Q: What is the target, and where does the binder sit?

A: The target is YlbF, a cell fate regulator from Proteinivoraceae. A 94-residue minibinder lies against a mostly helical surface that mixes hydrophobic side chains with glutamines and glutamates. All structures and shifts in binding here come from computation, not experiment.

Q: The target sequence is MIKEKAIELAKLIKESDEFKAVKSSEARLKLDPQAQDLIKEFQVLQYNILEKQYQGQQPDAEDIKKIQLLESQVGLNLTIKAVMEAQQNFEKLMTDVNETIAEELSK

The starting binder, our first template, is SAARAIMRVFRLAARLGPQTRESIARRFREIIVRAPPEAIDNVLRLLAPFFRPPPGDGDDDDEDNELLRRVAEQVYDSLPEPLQRRLEEILASD

Co-folded model of the target and the binder:
């Protein structure tokens, strides 16, 4: 009975505008090589930062310039912005769902 | 500062979704496993700003900071108990 209601909730969540926007933004990203390349550059930068800290090194001025440049490029990329906004909105929906469940359990 | 710039990168990456956050947490775990004993405290200190991020420029920072805290909690939960205690000591000394 509990599992059956959980399945019904998942179906309703999948029908939401928020979930559809996540799926739509992911599909748009798959068709946008420039956005994909920016995300890959972000990942490479994160790995380099962590690896430098592991080796006891600090980011230098060039690393900071790369961070600022990538941040600017991400802010201008409409596909990446759509992904970020869809993820944020969906996570707000899920927070609201979880809070509603928690409130009902505490009555 | 370099610390603030680093946190901005991770905040932006965290906004891309849960798969990206899991990738960040996995990378932290990989580095911690590889860390030699003399470097372990420095590696654990990389997580401190994820738990207690510096103030940002806008209201959206609170949501981004919550995402980073979740990443740090994922890493913490995956650590052996001695390393969990060491991280707690580092956080308490801030």
């Amino acid at each position: 009975m509990i599992k059956e209601k959980a399945i019904e909730l998942a179906k309703l969540i999948k029908e939401s505008d928020e979930f559809k926007a996540v799926k739509s933004s992911e599909a748009r990203l798959k068709l946008d090589p420039q956005a994909q390349d920016l995300i890959k550059e972000f990942q490479v930068l994160q790995y380099n930062i962590l690896e430098k800290q592991y080796q006891g090194q600090q980011p230098d001025a060039e690393d900071i310039k790369k961070i600022q440049l990538l941040e600017s490029q991400v802010g201008l990329n409409l596909t990446i912005k759509a992904v970020m906004e869809a993820q944020q909105n969906f996570e707000k929906l899920m927070t609201d769902v979880n809070e509603t469940i928690a409130e009902e359990l505490s009555k | 500062s370099a610390a603030r710039a680093i946190m901005r990168v991770f905040r932006l990456a965290a906004r891309l979704g849960p798969q990206t956050r899991e990738s960040i947490a996995r990378r932290f775990r990989e580095i911690i496993v590889r860390a030699p004993p003399e470097a372990i405290d420095n590696v654990l200190r990389l997580l401190a700003p994820f738990f207690r991020p510096p103030p940002g420029d806008g209201d959206d920072d609170d949501e981004d900071n919550e995402l980073l805290r979740r990443v740090a909690e994922q890493v913490y939960d995956s650590l052996p108990e001695p390393l969990q205690r060491r991280l707690e000591e580092i956080l308490a000394s801030d």

What does I6H+I24L do to the binder in round 1?

A: Binder I6 rests against target I49 and P59, and I24 against target Q46. The pair is predicted to diminish binding. H6 loses P59 and L24 only grazes the target, suggesting a looser fit.

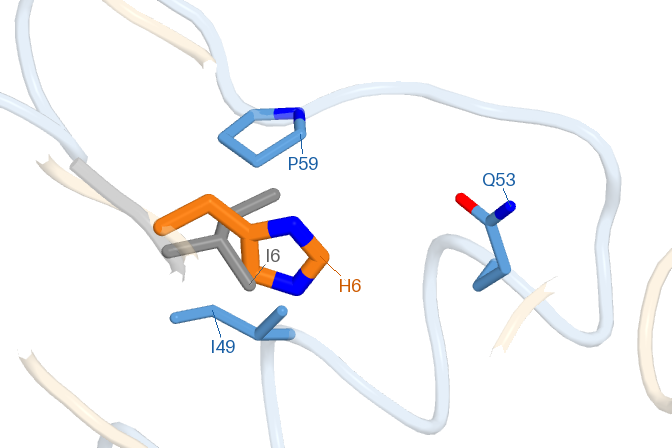
I6H beside target I49, Q53 and P59, with the old side chain gray, the new one orange and target residues blue. Only one of the repeated predictions is pictured each time, with dashes for its possible hydrogen bonds; the description keeps to bonds found in a majority of the models.

Q: What about F10Y+A39R in round 2?

A: F10 lies against target Q46 and L50, while A39 has no stable partner. These substitutions are predicted to boost binding, and both enter the template. Y10 keeps only Q46, but R39 reaches target Q55 and hydrogen-bonds to the backbone of target Y54. Arginine's reach may explain the gain, though neither substitution is tested alone.

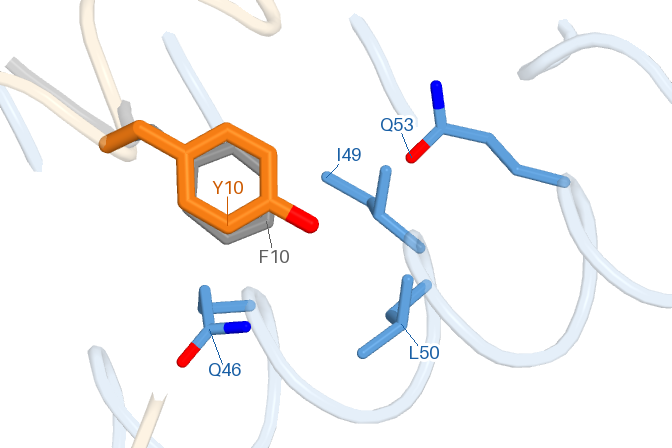
F10Y with target Q46, I49, L50 and Q53.

Q: And A13G+V75T in round 3?

A: A13 sits against target F42, and V75 makes no lasting contact. Predicted binding is greatly diminished. G13 hardly reaches F42, and T75 remains unengaged. Glycine removes a methyl group and tends to loosen helices, either of which could matter in this template.

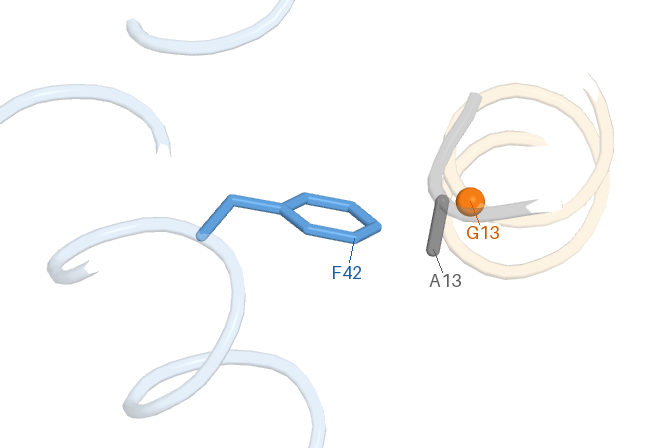
A13G beside target F42.

Q: Round 4 tries A13G+D62A. What happens?

A: A13 again starts on target F42, while D62 has no regular partner on the target. This too is predicted to diminish binding sharply. G13 only brushes target F42 and Q46, and binder R34 loses its salt bridge to target E51. Suspicion falls on the shared glycine.

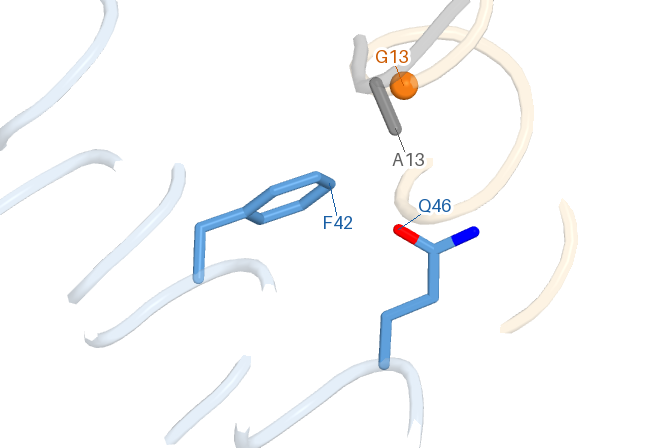
A13G with target F42 and Q46.

Q: How does I6S+L12M+I24A+L46F fare in round 5?

A: I6 touches target I49, Q53 and P59, and L12 touches target F42, E71 and M84. I24 grazes target Q46, and L46 meets target Q53. The set is expected to diminish binding severely. No reliable complex emerges, so blaming the hydrophobic surface lost with two isoleucines is only a guess.

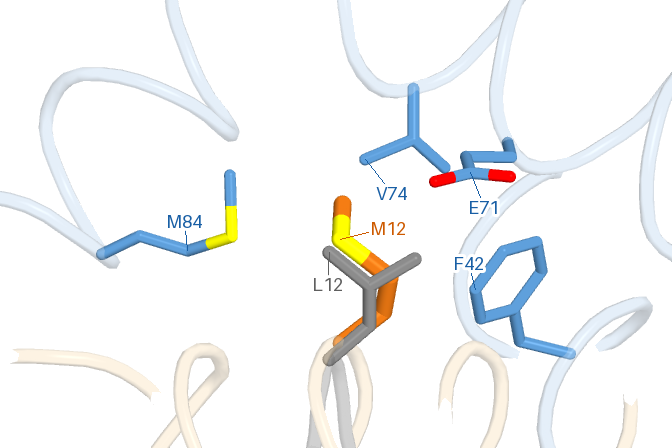
L12M among target F42, E71, V74 and M84.

Q: And L12I+R21D+F28L+A35L in round 6?

A: L12 has the same partners, R21 forms a salt bridge with target E91, F28 meets target L50, and A35 skims target Y54. Again, modelled binding diminishes greatly. The binder's placement is uncertain, but an aspartate near E91 could turn attraction into repulsion.

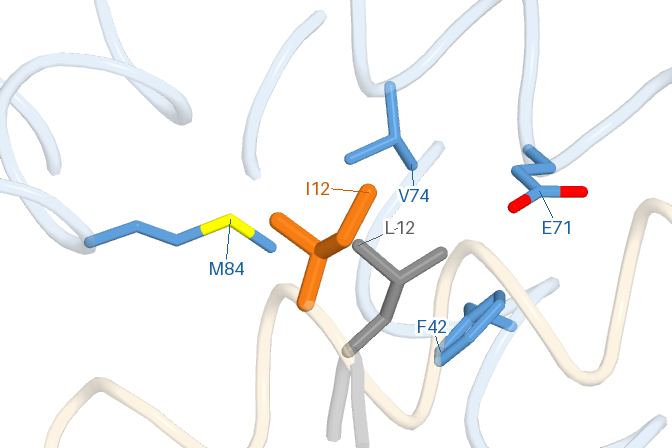
L12I, overlaid on the earlier design's pose, with target F42, E71, V74 and M84.

Q: What comes of A13G+T20S in round 7?

A: A13 contacts target F42, and T20 lightly touches target Q43. The pair is predicted to diminish binding, though less than the earlier glycine pairs. G13 retains little contact and S20 has no steady partner, so thinner packing at F42 may contribute again.

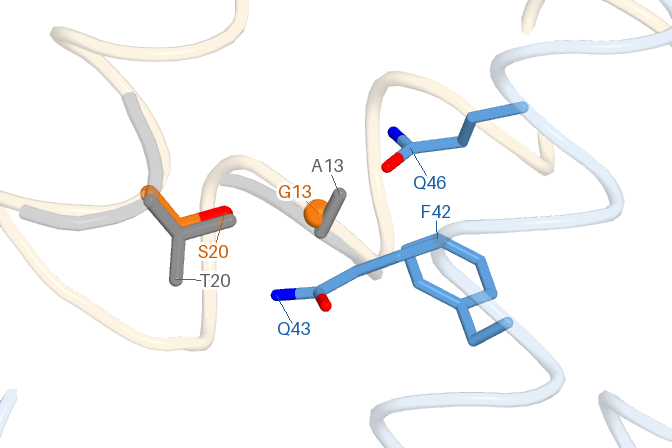
A13G+T20S with target F42, Q43 and Q46.

Q: And M7L+A13G in round 8?

A: M7 does not engage the target, whereas A13 has its contact with target F42. The prediction is strongly diminished binding. L7 adds no contact, G13 scarcely meets F42, and binder A5 slips off target I67, hinting that the first helix is easily unsettled in this template.

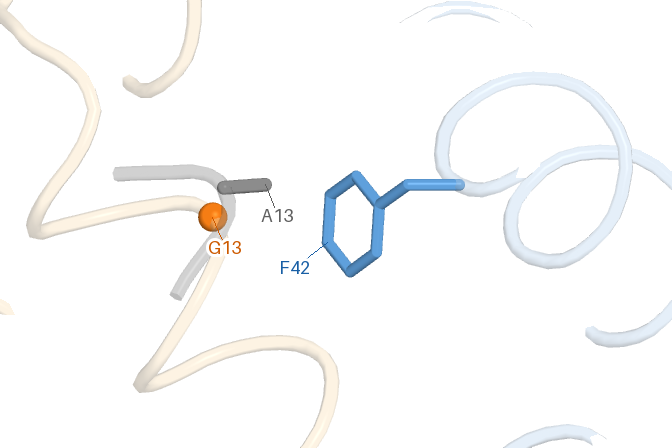
A13G next to target F42.

Q: Round 9 brings P49H+L67A. What changes?

A: P49 has no stable target contact, and binder L67 only skims target E91. Predicted binding is essentially unchanged, and the template stays. Neither new side chain engages the target, so both positions seem peripheral.

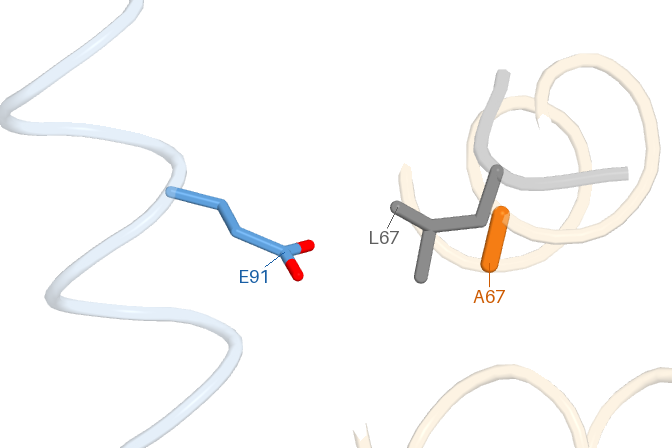
L67A near target E91.

Q: What about A2M+R27F in round 10?

A: A2 brushes target P59 and I64, while R27 lies along target Y47. Together the substitutions are predicted to diminish binding heavily. There is no trustworthy bound arrangement, so contacts cannot explain the loss.

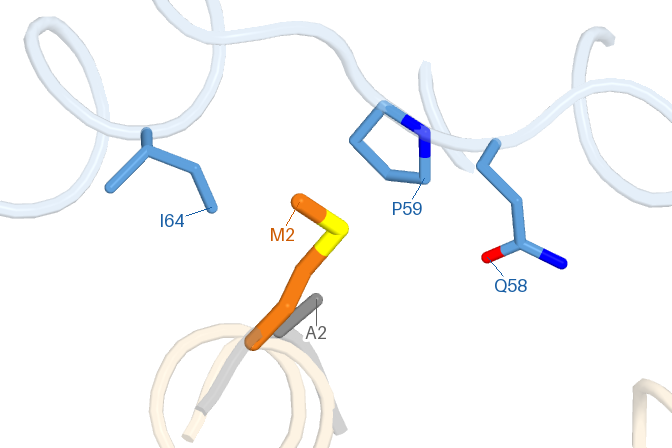
A2M with target Q58, P59 and I64.

Q: And G17K+R27G+I31G+L46V in round 11?

A: G17 grazes target Q87, R27 meets target Y47, I31 covers target L50 and Y54, and L46 meets target Q53. Computed binding diminishes steeply. The binder cannot be placed reliably, but two glycines plausibly strip packing surface from its second helix and destabilize it.

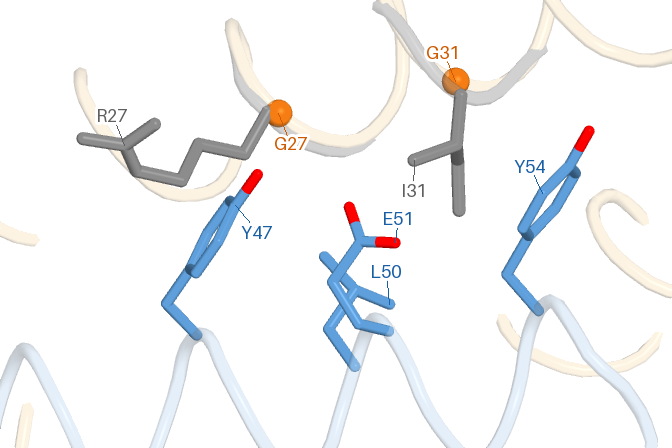
R27G+I31G, overlaid on the earlier design's pose, with target Y47, L50, E51 and Y54.

Q: How does A2K+V9L do in round 12?

A: A2 is just within reach of target P59 and I64, and V9 nestles among target F42, Q46 and I67. The pair is predicted to diminish binding greatly. Yet K2 gains a hydrogen bond to the P59 backbone, and L9 keeps valine's partners. The contacts offer no clear cause, though leucine may be too bulky here.

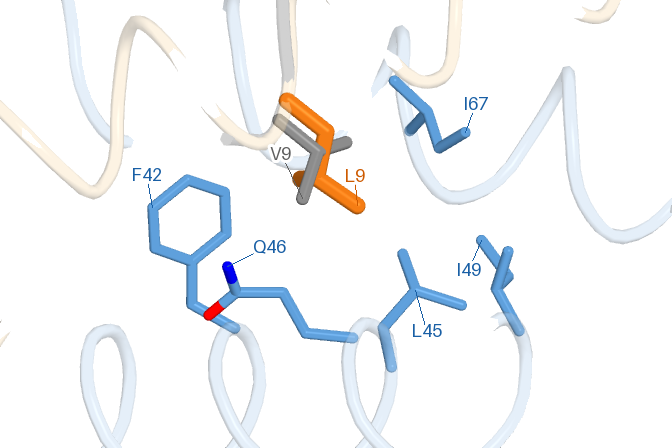
V9L among target F42, L45, Q46, I49 and I67.

Q: And I24L+L67I in round 13?

A: Binder I24 and L67 make glancing contact with target Q46 and E91, respectively. The exchange is expected to diminish binding drastically. No dependable complex is available to explain it, though altered branching might disturb the binder's own packing.

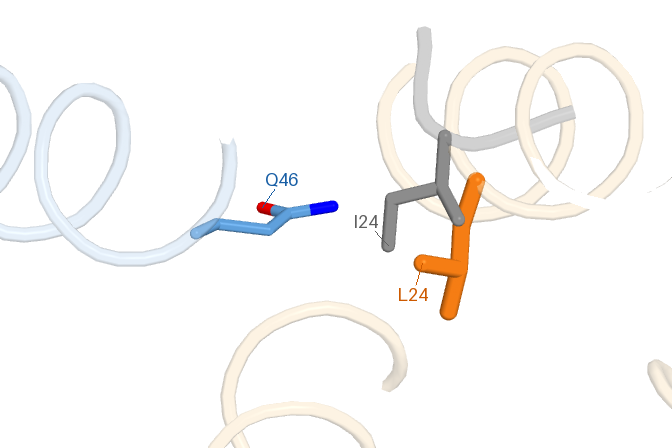
I24L beside target Q46.

Q: Round 14 tries T20S+A72G. What follows?

A: T20 skims target Q43, and A72 has no lasting target contact. This pair is predicted to boost binding and joins the template. Neither new residue holds on to the target, so the contacts leave the gain unexplained.

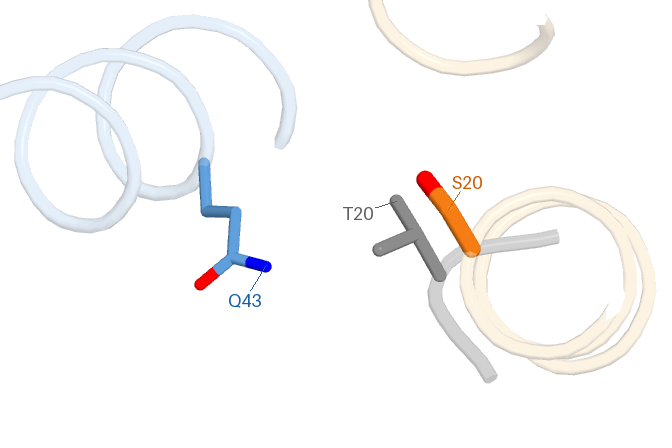
T20S near target Q43.

Q: And M7L+R52N in round 15?

A: Neither M7 nor R52 engages the target. Predicted binding holds about level, so the template is kept. The replacements make no steady contact either, which probably accounts for the tolerance.

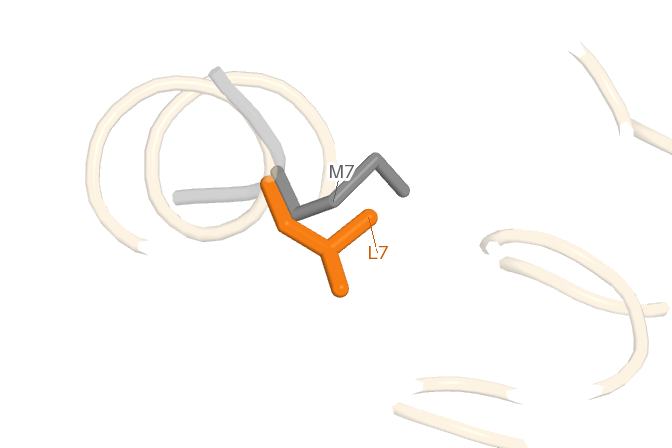
M7L, with no target residue near enough to draw.

Q: What does A2K+I6E+P18A+E63D do in round 16?

A: A2 touches target P59, I6 touches target I49, Q53 and P59, and P18 grazes target Q87 and E91. E63 hydrogen-bonds to target Q88 and pairs with target K92. The combination is predicted to diminish binding severely. No credible placement results, but a charge at position 6 would probably suit its hydrophobic neighbors poorly, and the shorter D63 might fall short of its partners.

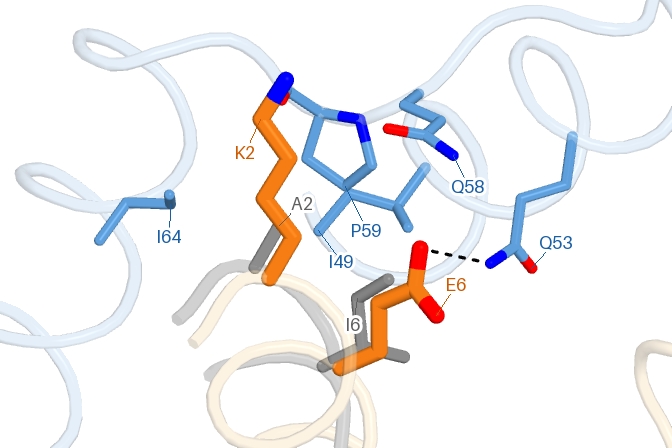
I6E+A2K with target I49, Q53, Q58, P59 and I64.

Q: And A5W+A13G+R52N+D62A in round 17?

A: A5 only just reaches target I64 and I67, A13 rests on target F42, and R52 and D62 lack stable target contacts. The set is predicted to boost binding, and all four enter the template. W5 spreads across target I64, I67 and Q68. G13 still hardly meets F42, but binder L16 now packs there, and binder L12 gains target V74 and M84. The large ring may anchor the helix enough to offset any cost of glycine.

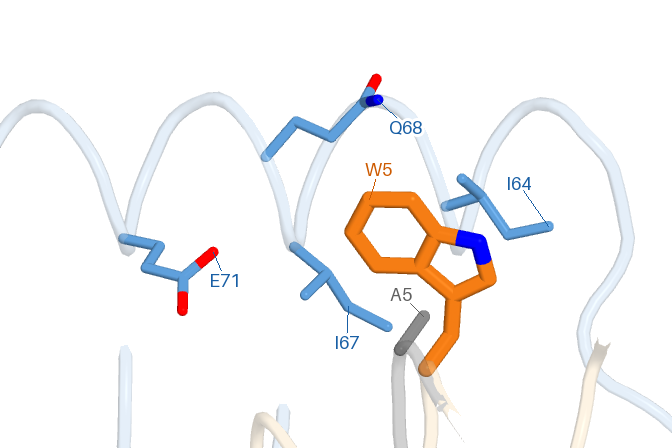
A5W with target I64, I67, Q68 and E71.

Q: What about R15P+R27Q in round 18?

A: R15 leans on target M84, and R27 on target Y47. Expected binding is much diminished. Q27 keeps Y47, but P15 loses M84 and merely brushes target V83 and Q87. Proline lacks a backbone hydrogen-bond donor and may distort the first helix.

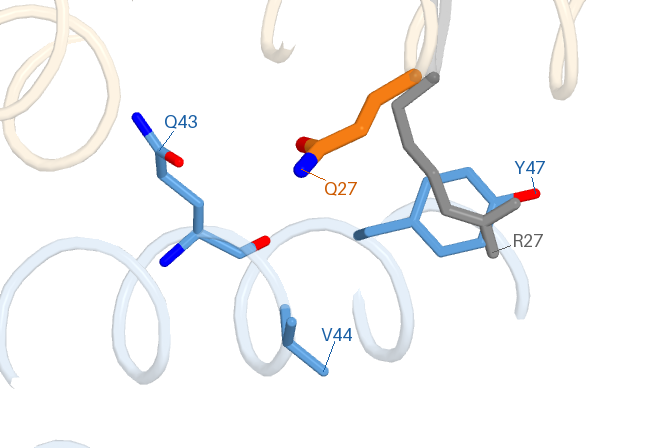
R27Q with target Q43, V44 and Y47, the old binder overlaid on the new pose.

Q: And W5A+P18I in round 19?

A: W5 covers target I64, I67 and Q68, while P18 skims target Q87 and E91. The pair is predicted to diminish binding sharply. A5 keeps only I64, which supports an anchoring role for tryptophan. However, I18 now meets target F42 and Q43, suggesting a shift that could share the blame.

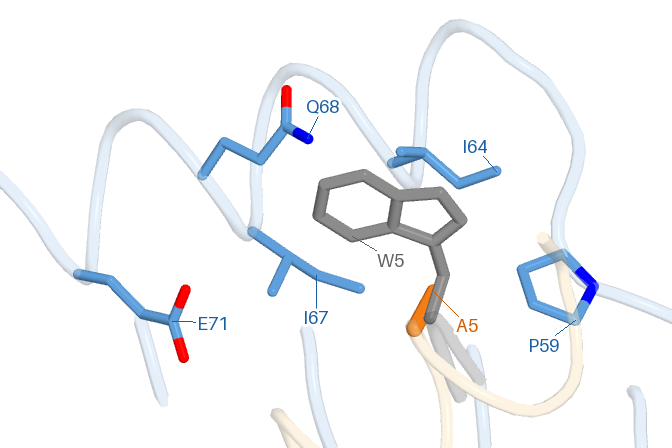
W5A with target P59, I64, I67, Q68 and E71.

Q: Which design comes out best?

A: The round 17 template, carrying A5W+F10Y+A13G+T20S+A39R+R52N+D62A+A72G, is predicted to boost binding greatly over the start, and its interface is modelled with confidence.

Its sequence is SAARWIMRVYRLGARLGPQSRESIARRFREIIVRAPPERIDNVLRLLAPFFNPPPGDGDDDAEDNELLRRVGEQVYDSLPEPLQRRLEEILASD

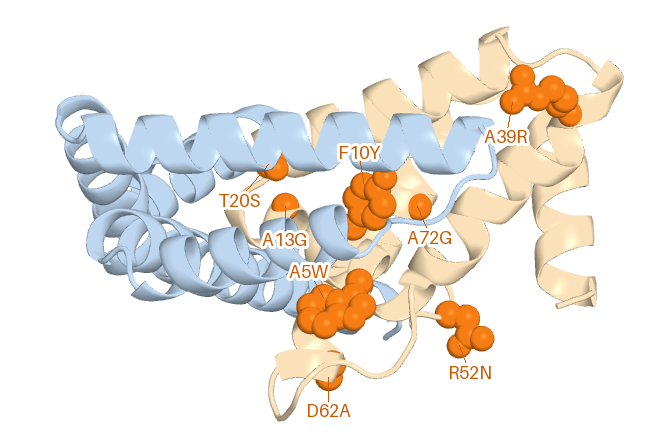
The final complex, with the target pale blue, the binder pale orange and side chains that differ from the start as orange spheres.

Q: What does this target want from a binder?

A: The predictions favor a hydrophobic face on the binder's first helix: a large aromatic at position 5 over target I64 and I67, isoleucine at 6 against target I49 and P59, compact valine at 9, and leucines at 12 and 16 on target F42 and M84. On the second helix, R27 lies along target Y47, while F28 and I31 cover target L50.

Around that core, the favored design places polar partners: Y10 to target Q53, R39 to the target Y54 backbone, R8 to target E71, R21 and R70 to target E91, and E63 to target Q88 and K92.

Since substitutions always come in groups, individual effects remain inferences. Still, the predictions disfavor designs with polar residues at binder position 6, leucine at 9 or 24, proline at 15, replacements for R27, or glycine at 13 without tryptophan at 5.